The target is a LysR family transcriptional regulator from Clavibacter.

Target sequence: MKISHQRHFVVAAEVLHLPKAADQLGISRAKLASSIRAIEEHYGRAVFDPQSTETRLTKTGRLAYEEALEELAKPSTPPEAPKPPAGGKAKASKGQGRAPVVKGQPKPYKRTQGR

Starting minibinder sequence: HPLSRRERRRRYRAGVRARARAEAPAFARDLRMALRENAGASRAALLESIEELMQIFADDILQGYRGSPFEPELRARAMRFLARQARAFLRSLQ

Folding the sequences together gives this model.
């Protein structure tokens, strides 16, 4: 699973209409579908409800979305990534702090689970 | 007096045809994107991408008809329309 797959999936999860998401991304609907399949392969389950006539995230899809937002917000990847190192503040990038770094809420917390 | 099965089938076919025509510009754009997205790949990879696009667009065209008793026939119609567009596109590359 690559960062580009996560970028594509974040847009799909925010737009909740795959044709429009592909258009906003400037990619074909086939390329978007390929990215979504890579996300689903990583999590082992569907991220959009196959039984719904509307595009809706599953529980796994909401988890994948929150994790993708966290990964895309990182200025660098501390341990090994080929990413630009921005210094990662070395602290919170490990994801177990507390505090507002909780993702389930753009504001305060959820510290409840999510982890 | 409800519509007969034949009248419902006719209305569904007309609806699918209208949706297919509405999607044709997006399909043409995606065929061009598939060509760029497969630059440097084999012709077989391009054709697989085009086949996948046809399946995706057929699903999008038929979204309002899922579960209909006419769905297999309606899908075959959408696929024939998309296949004609894809063949014309491929001929234009030669």
């Amino acid at each position: 699973m690559k960062i580009s797959h996560q970028r594509h999936f974040v847009v799909a999860a925010e737009v909740l209409h795959l044709p429009k998401a592909a258009d906003q991304l400037g990619i074909s609907r086939a390329k978007l579908a390929s990215s979504i399949r890579a996300i689903e392969e990583h999590y082992g389950r569907a991220v959009f409800d196959p039984q719904s006539t509307e595009t809706r995230l599953t529980k796994t899809g909401r988890l994948a979305y929150e994790e993708a937002l966290e990964e895309l917000a990182k200025p660098s990847t501390p341990p090994e990534a080929p990413k630009p190192p921005a210094g990662g503040k070395a602290k919170a990038s490990k994801g177990q702090g507390r505090a507002p770094v909780v993702k389930g809420q753009p504001k305060p917390y959820k510290r409840t689970q999510g982890r | 007096h409800p519509l007969s099965r034949r009248e419902r089938r006719r209305r569904y076919r007309a609806g699918v045809r209208a949706r297919a025509r509405a999607e044709a510009p997006a399909f043409a754009r995606d065929l061009r994107m598939a060509l760029r997205e497969n630059a440097g790949a084999s012709r077989a990879a391009l054709l697989e991408s085009i086949e996948e696009l046809m399946q995706i667009f057929a699903d999008d065209i038929l979204q309002g008809y899922r579960g209909s008793p006419f769905e297999p026939e309606l899908r075959a119609r959408a696929m024939r329309f998309l296949a004609r567009q894809a063949r014309a596109f491929l001929r234009s590359l030669q």

All structures here are modeled, so read every effect on binding as a prediction rather than a measurement.

## Mutant 1: binder Glu37

Does changing glutamate 37 to glycine weaken or strengthen binding? It weakens predicted binding sharply. In the binder's first helix, Glu37 hydrogen bonds to the side chain and backbone of target Ser28 and rests against Lys31. Glycine has no side chain to do this, and no reliable pose emerges.

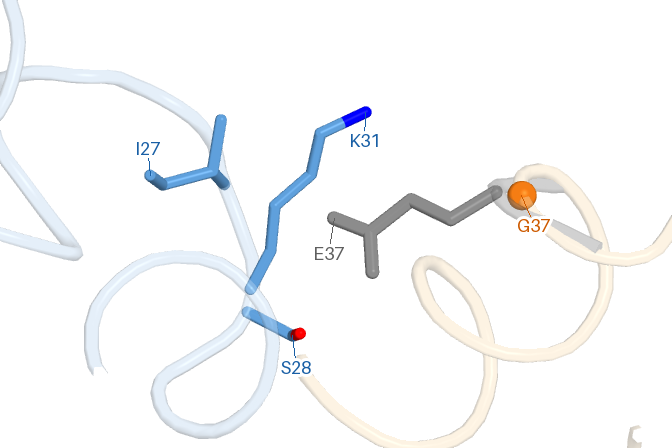
Glutamate 37 (gray) to glycine (orange), overlaid on the earlier pose, with target Ile27, Ser28 and Lys31 in blue. Dashes in these pictures mark polar contacts in a single prediction; the description keeps to bonds found in a majority of the models.

## Mutant 2: binder Glu37

Is the glutamate 37 to isoleucine mutant worse at binding than the running best? Yes, it is predicted to be far worse, again without a dependable pose. Isoleucine offers bulk but no side-chain hydrogen bonds, suggesting that the polar link to target Ser28 matters in the starting design.

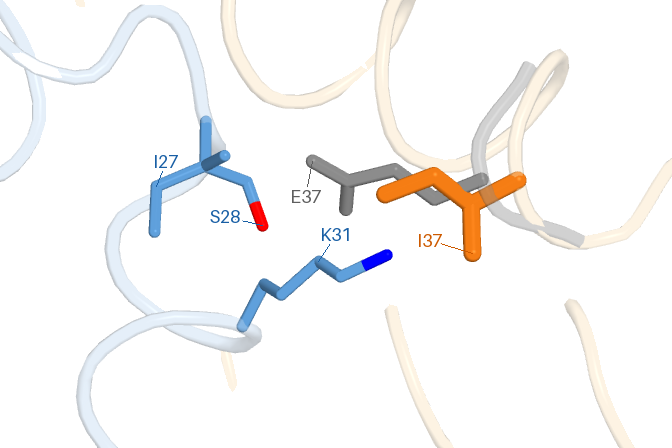
Glutamate 37 to isoleucine, overlaid beside target Ile27, Ser28 and Lys31.

## Mutant 3: binder Arg66

Is binding lower or higher after changing arginine 66 to serine? Neither; the prediction is essentially the same. Neither side chain at this loop position touches the target consistently. The binder shifts, and its Gln63 loses a hydrogen bond to target Thr53 at no apparent cost. The starting design stays.

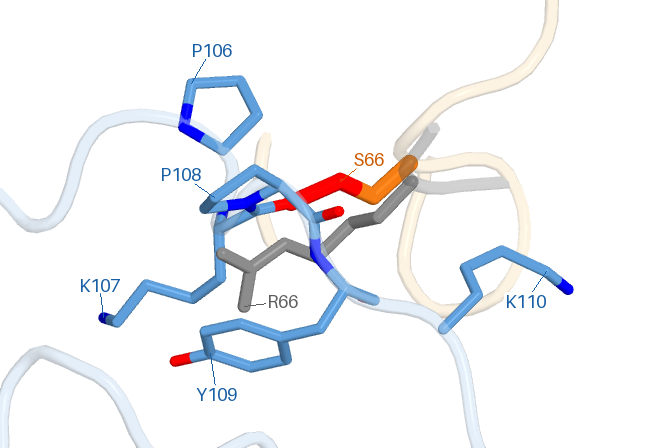
Arginine 66 to serine, with target Pro106 through Lys110.

## Mutant 4: binder Leu53

Does changing leucine 53 to isoleucine reduce affinity? Yes, predicted affinity falls steeply. Leu53, in the second helix, lies against target Arg29 and Ala30, while the mutant's placement is uncertain. Isoleucine branches closer to the backbone, which may spoil that fit or strain the helix.

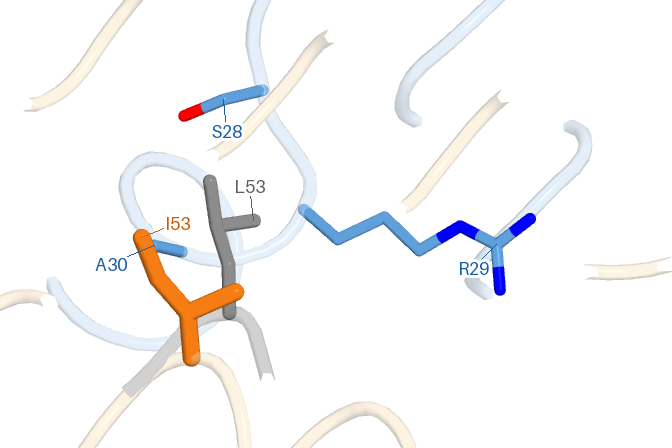
Leucine 53 to isoleucine, with target Ser28, Arg29 and Ala30.

## Mutant 5: binder Ser49

What is the net effect of changing serine 49 to aspartate? A loss in predicted binding. Ser49, in the second helix, only grazes target Ala30. Aspartate forms a salt bridge with target Lys2 in a different pose, so the new pairing may come at the expense of the overall fit.

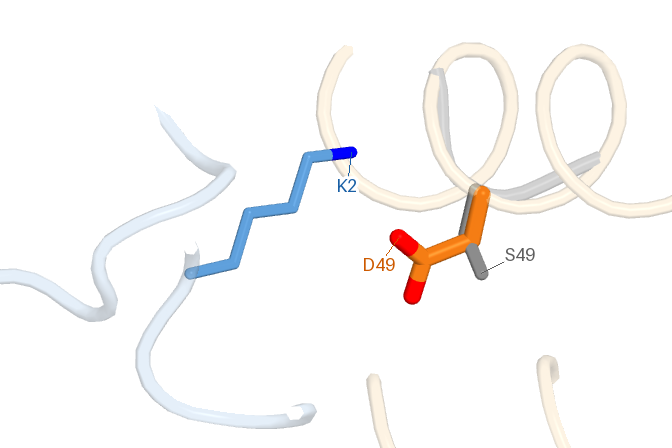
Serine 49 to aspartate, with target Lys2.

## Mutant 6: binder Gln63

Does changing glutamine 63 to glycine weaken or strengthen binding? It weakens binding in the model. The hydrogen bond to target Thr53's backbone disappears and the pose shifts. Mutant 3 loses that bond harmlessly, so glycine's tendency to loosen a helix, here the second, may be the better explanation.

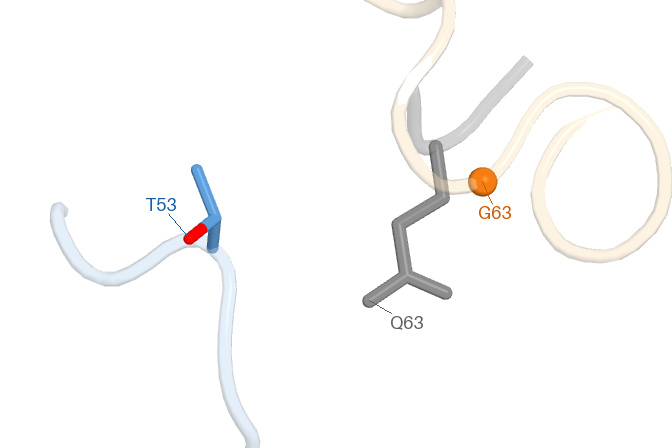
Glutamine 63 to glycine, with target Thr53.

## Mutant 7: binder Asp30

Is the aspartate 30 to threonine mutant worse than the running best? Yes, its computed binding is much worse. From the first helix, Asp30 touches target Ser28 and hydrogen bonds to the backbone of target Arg29. Threonine yields no convincing pose, perhaps because its hydroxyl cannot stand in for a carboxylate.

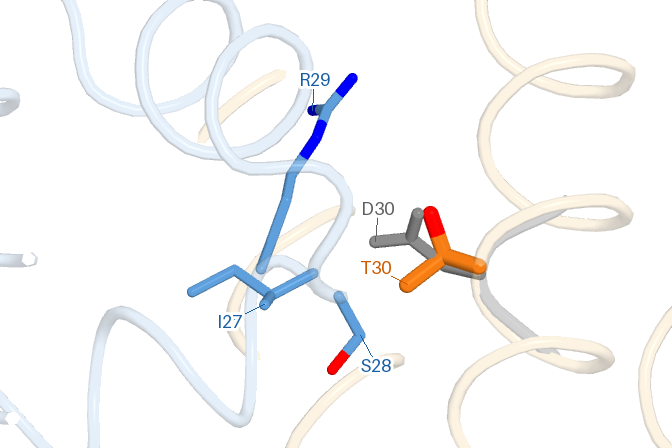
Aspartate 30 to threonine, overlaid beside target Ile27, Ser28 and Arg29.

## Mutant 8: binder Ala26

Is binding lower or higher after changing alanine 26 to tyrosine? Predicted binding is higher, and this becomes the running best. Ala26, in the first helix, scarcely reaches target Arg29. In a new pose, tyrosine nestles against target His17, Pro19, Lys20 and Asp23, its broad ring probably covering surface that a methyl group cannot.

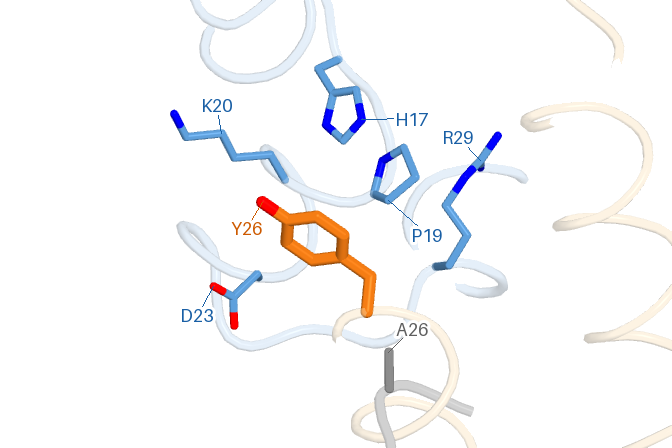
Alanine 26 to tyrosine, with target His17, Pro19, Lys20, Asp23 and Arg29.

## Mutant 9: binder Asp60

Does changing aspartate 60 to isoleucine reduce affinity? Yes, a large drop is predicted. Asp60, in the second helix, touches target Pro19 and forms a salt bridge with target Arg29. Isoleucine still meets that arginine but cannot balance its charge, a likely cause. Binder Glu23, Ile56 and Phe57 lose contacts too.

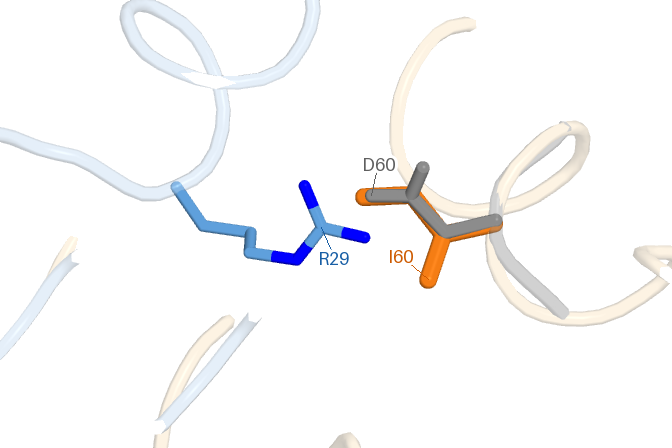
Aspartate 60 to isoleucine, with target Arg29.

## Mutant 10: binder Gln63

What is the net effect of changing glutamine 63 to glutamate? A heavy loss in predicted binding. In the running best, Gln63 lies along target Thr53, Glu54 and Thr55, hydrogen bonding to Thr55 and the Glu54 backbone. Glutamate has a similar shape but gives no settled pose, possibly because Glu54 repels its charge.

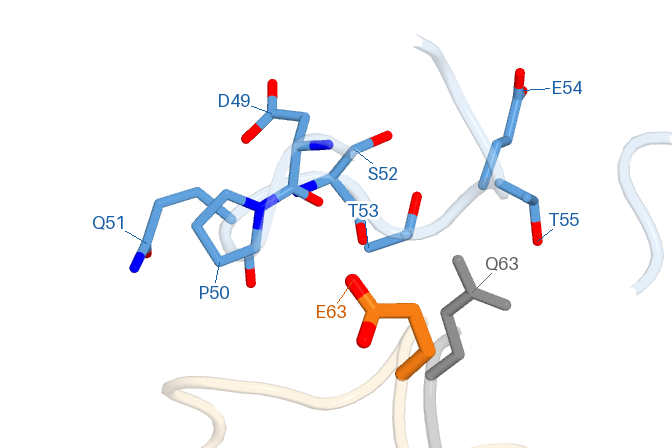
Glutamine 63 to glutamate, overlaid beside target Asp49 through Thr55.

## Mutant 11: binder Ile56

Does changing isoleucine 56 to alanine weaken or strengthen binding? It greatly weakens modeled binding. Ile56, in the second helix, presses against target Arg29 and Ala30, whereas alanine just brushes the arginine. The larger hydrophobic side chain seems necessary to fill this space.

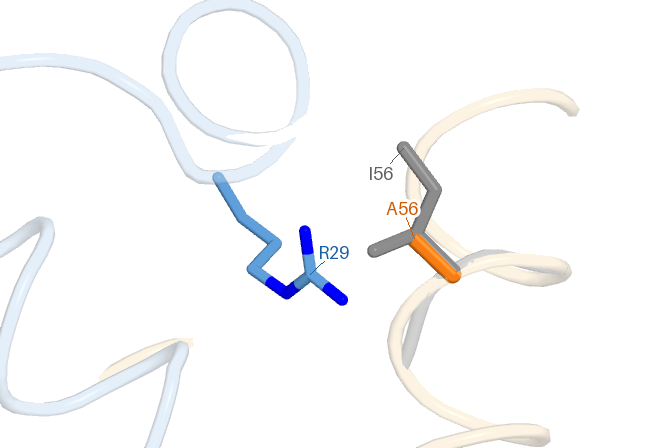
Isoleucine 56 to alanine, with target Arg29.

## Mutant 12: binder Gln63

Is the glutamine 63 to leucine mutant worse than the running best? No, it is predicted to bind better, and Leu63 is carried forward alongside Tyr26. Leucine gives up glutamine's hydrogen bonds but still lies against target Thr53, Glu54 and Thr55. Threonines have methyl groups, so this polar stretch may reward nonpolar contact.

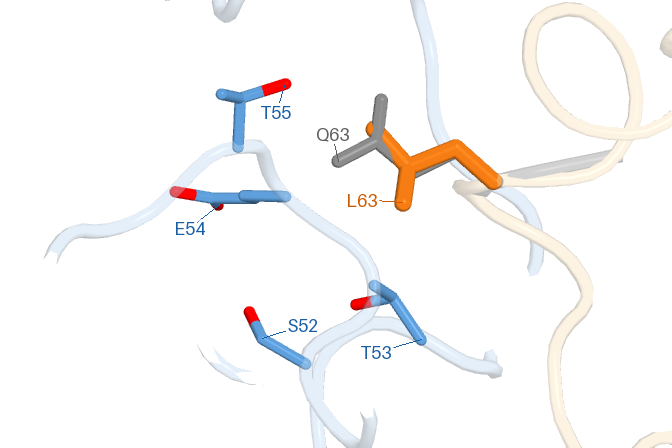
Glutamine 63 to leucine, with target Ser52 through Thr55.

## Mutant 13: binder Ala22

Is binding lower or higher after changing alanine 22 to proline? It is expected to be lower. Neither residue keeps in touch with the target, so contacts don't explain this. Proline may distort the first helix just ahead of binder Glu23 and Tyr26.

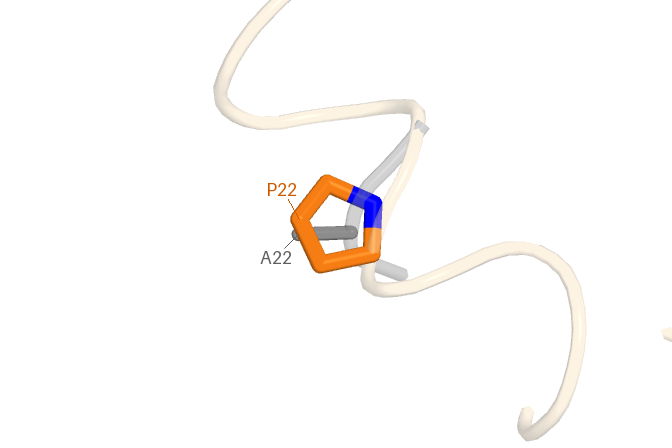
Alanine 22 to proline, with no target residue close enough to show.

## Mutant 14: binder Arg66

Does changing arginine 66 to phenylalanine reduce affinity? Yes, computed affinity decreases. Unlike in the starting design, Arg66 now rests on target Pro50 and hydrogen bonds to the backbone of Asp49, Pro50 and Ser52. Phenylalanine only skims target Pro50 and Gln51 in a shifted pose, so those bonds probably matter.

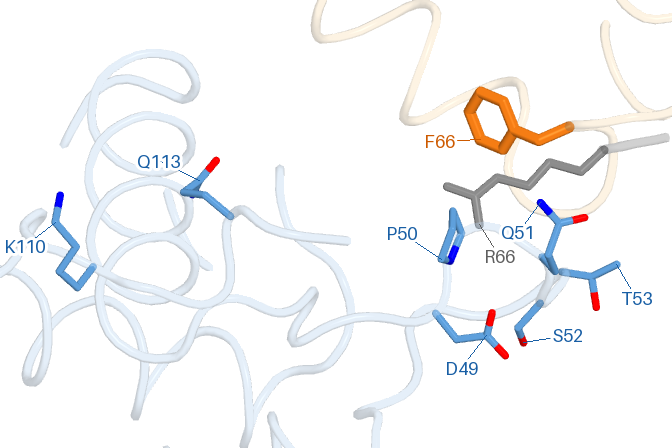
Arginine 66 to phenylalanine, with target Asp49 through Thr53.

## Mutant 15: binder Tyr26

What is the net effect of changing tyrosine 26 to aspartate? A large predicted loss of binding, with no trustworthy pose. The change removes the ring that covers target His17, Pro19, Lys20 and Asp23, and may also put a negative charge uncomfortably near Asp23.

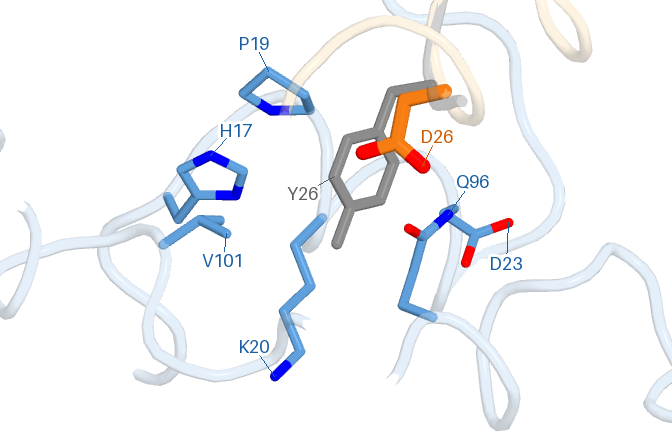
Tyrosine 26 to aspartate, overlaid beside target His17, Pro19, Lys20 and Asp23.

## Mutant 16: binder Leu63

Does changing leucine 63 to histidine weaken or strengthen binding? It weakens predicted binding severely. Of leucine's target partners, histidine keeps only Thr55, adding a hydrogen bond to the Ser52 backbone. The binder shifts, and its Arg66 lets go of target Asp49 and Pro50. New hydrogen bonds from binder Arg19 and Arg29 apparently cannot compensate.

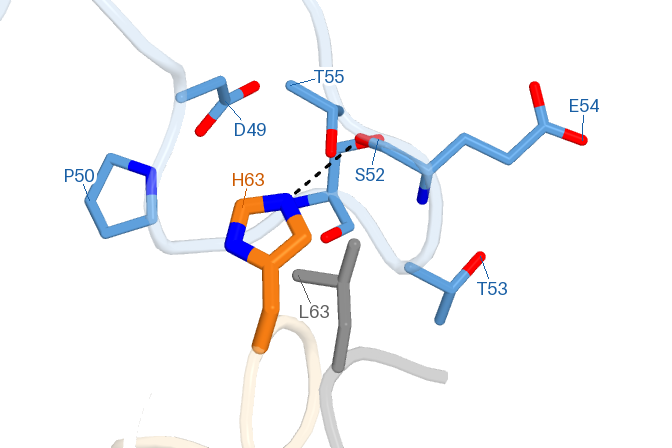
Leucine 63 to histidine, with target Asp49, Pro50 and Ser52 through Thr55.

## Mutant 17: binder Arg29

Is the arginine 29 to aspartate mutant worse than the running best? Yes, its modeled binding is worse. Binder Arg29, in the first helix, forms a salt bridge with target Asp23 and hydrogen bonds to target Ile27's backbone. Aspartate sits near Asp23 in a shifted pose, likely turning attraction into repulsion.

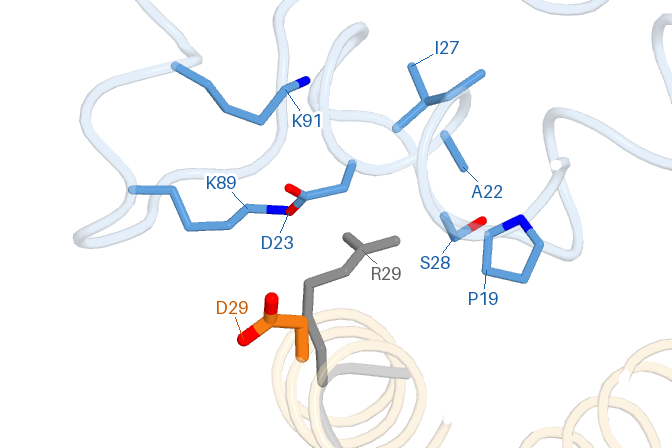
Arginine 29 to aspartate, with target Ala22, Asp23, Ile27 and Ser28.

## Mutant 18: binder Tyr26

Is binding lower or higher after changing tyrosine 26 to asparagine? Far lower, by prediction. The binder sits differently, and asparagine trades tyrosine's broad contact for a glancing touch on target Arg29. Since neutral asparagine and charged aspartate both fare badly, the missing ring is the likelier shared cause.

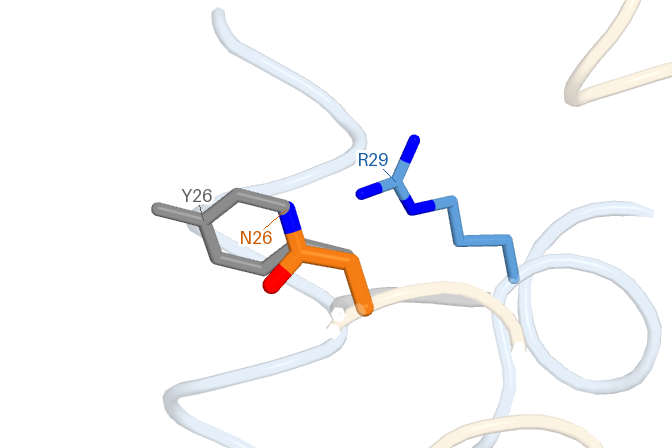
Tyrosine 26 to asparagine, with target Arg29.

## Mutant 19: binder Arg29

Does changing arginine 29 to tyrosine reduce affinity? Yes, predicted affinity plunges. Tyrosine hydrogen bonds to target Gly26's backbone but gives up target Asp23 and Ile27. As the pose shifts, binder Asp30 and Leu53 gain contacts while Met33, Phe57 and Leu63 lose some, which may compound the loss of the salt bridge.

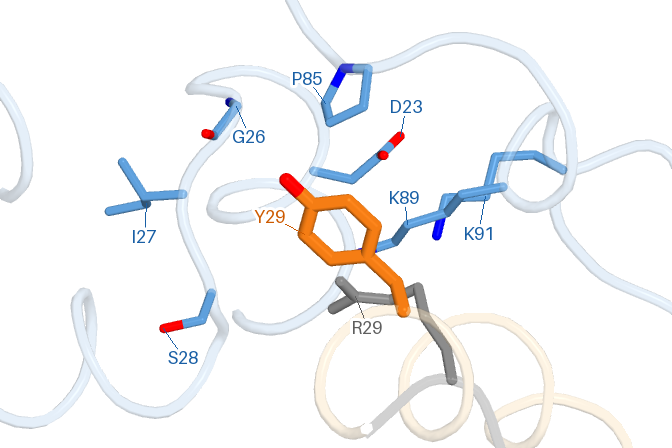
Arginine 29 to tyrosine, with target Asp23, Gly26, Ile27 and Ser28.

## What this target wants

The best design is mutant 12, which combines alanine 26 to tyrosine with glutamine 63 to leucine. It is predicted to bind far better than the start, with a confidently modeled interface.

Final sequence: HPLSRRERRRRYRAGVRARARAEAPYFARDLRMALRENAGASRAALLESIEELMQIFADDILLGYRGSPFEPELRARAMRFLARQARAFLRSLQ

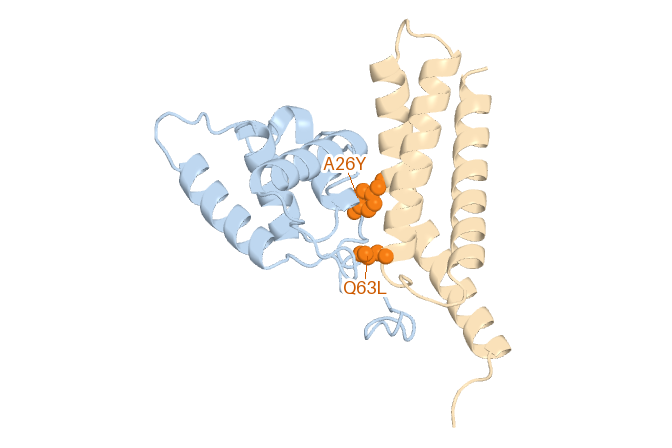
The final complex, with the target pale blue, the binder pale orange and the changed side chains, Tyr26 and Leu63, as orange spheres.

On the binder's first helix, the predictions favor an aromatic ring at 26 against the target's His17, Pro19, Lys20 and Asp23, a positive side chain at 29 to pair with that aspartate, and a carboxylate at 30 to meet the backbone of target Arg29. Binder Met33 adds contact with target Ile27 and Ser28.

On the second helix, they favor surrounding target Arg29 with hydrophobic bulk at 56, beside Phe57, and a negative charge at 60. Leucine at 63 suits target Thr53 through Thr55, and arginine at loop position 66 supplies hydrogen bonds to the nearby target backbone.

The predictions argue against breaking either salt bridge, shrinking 26 or 56, putting glutamate or histidine at 63, or adding proline or glycine at the helical sites tried. Binder Glu37, Ser49 and Leu53 are also worth keeping, although that evidence comes only from the starting design. As Arg66 shows, a residue's importance can change when the binder moves.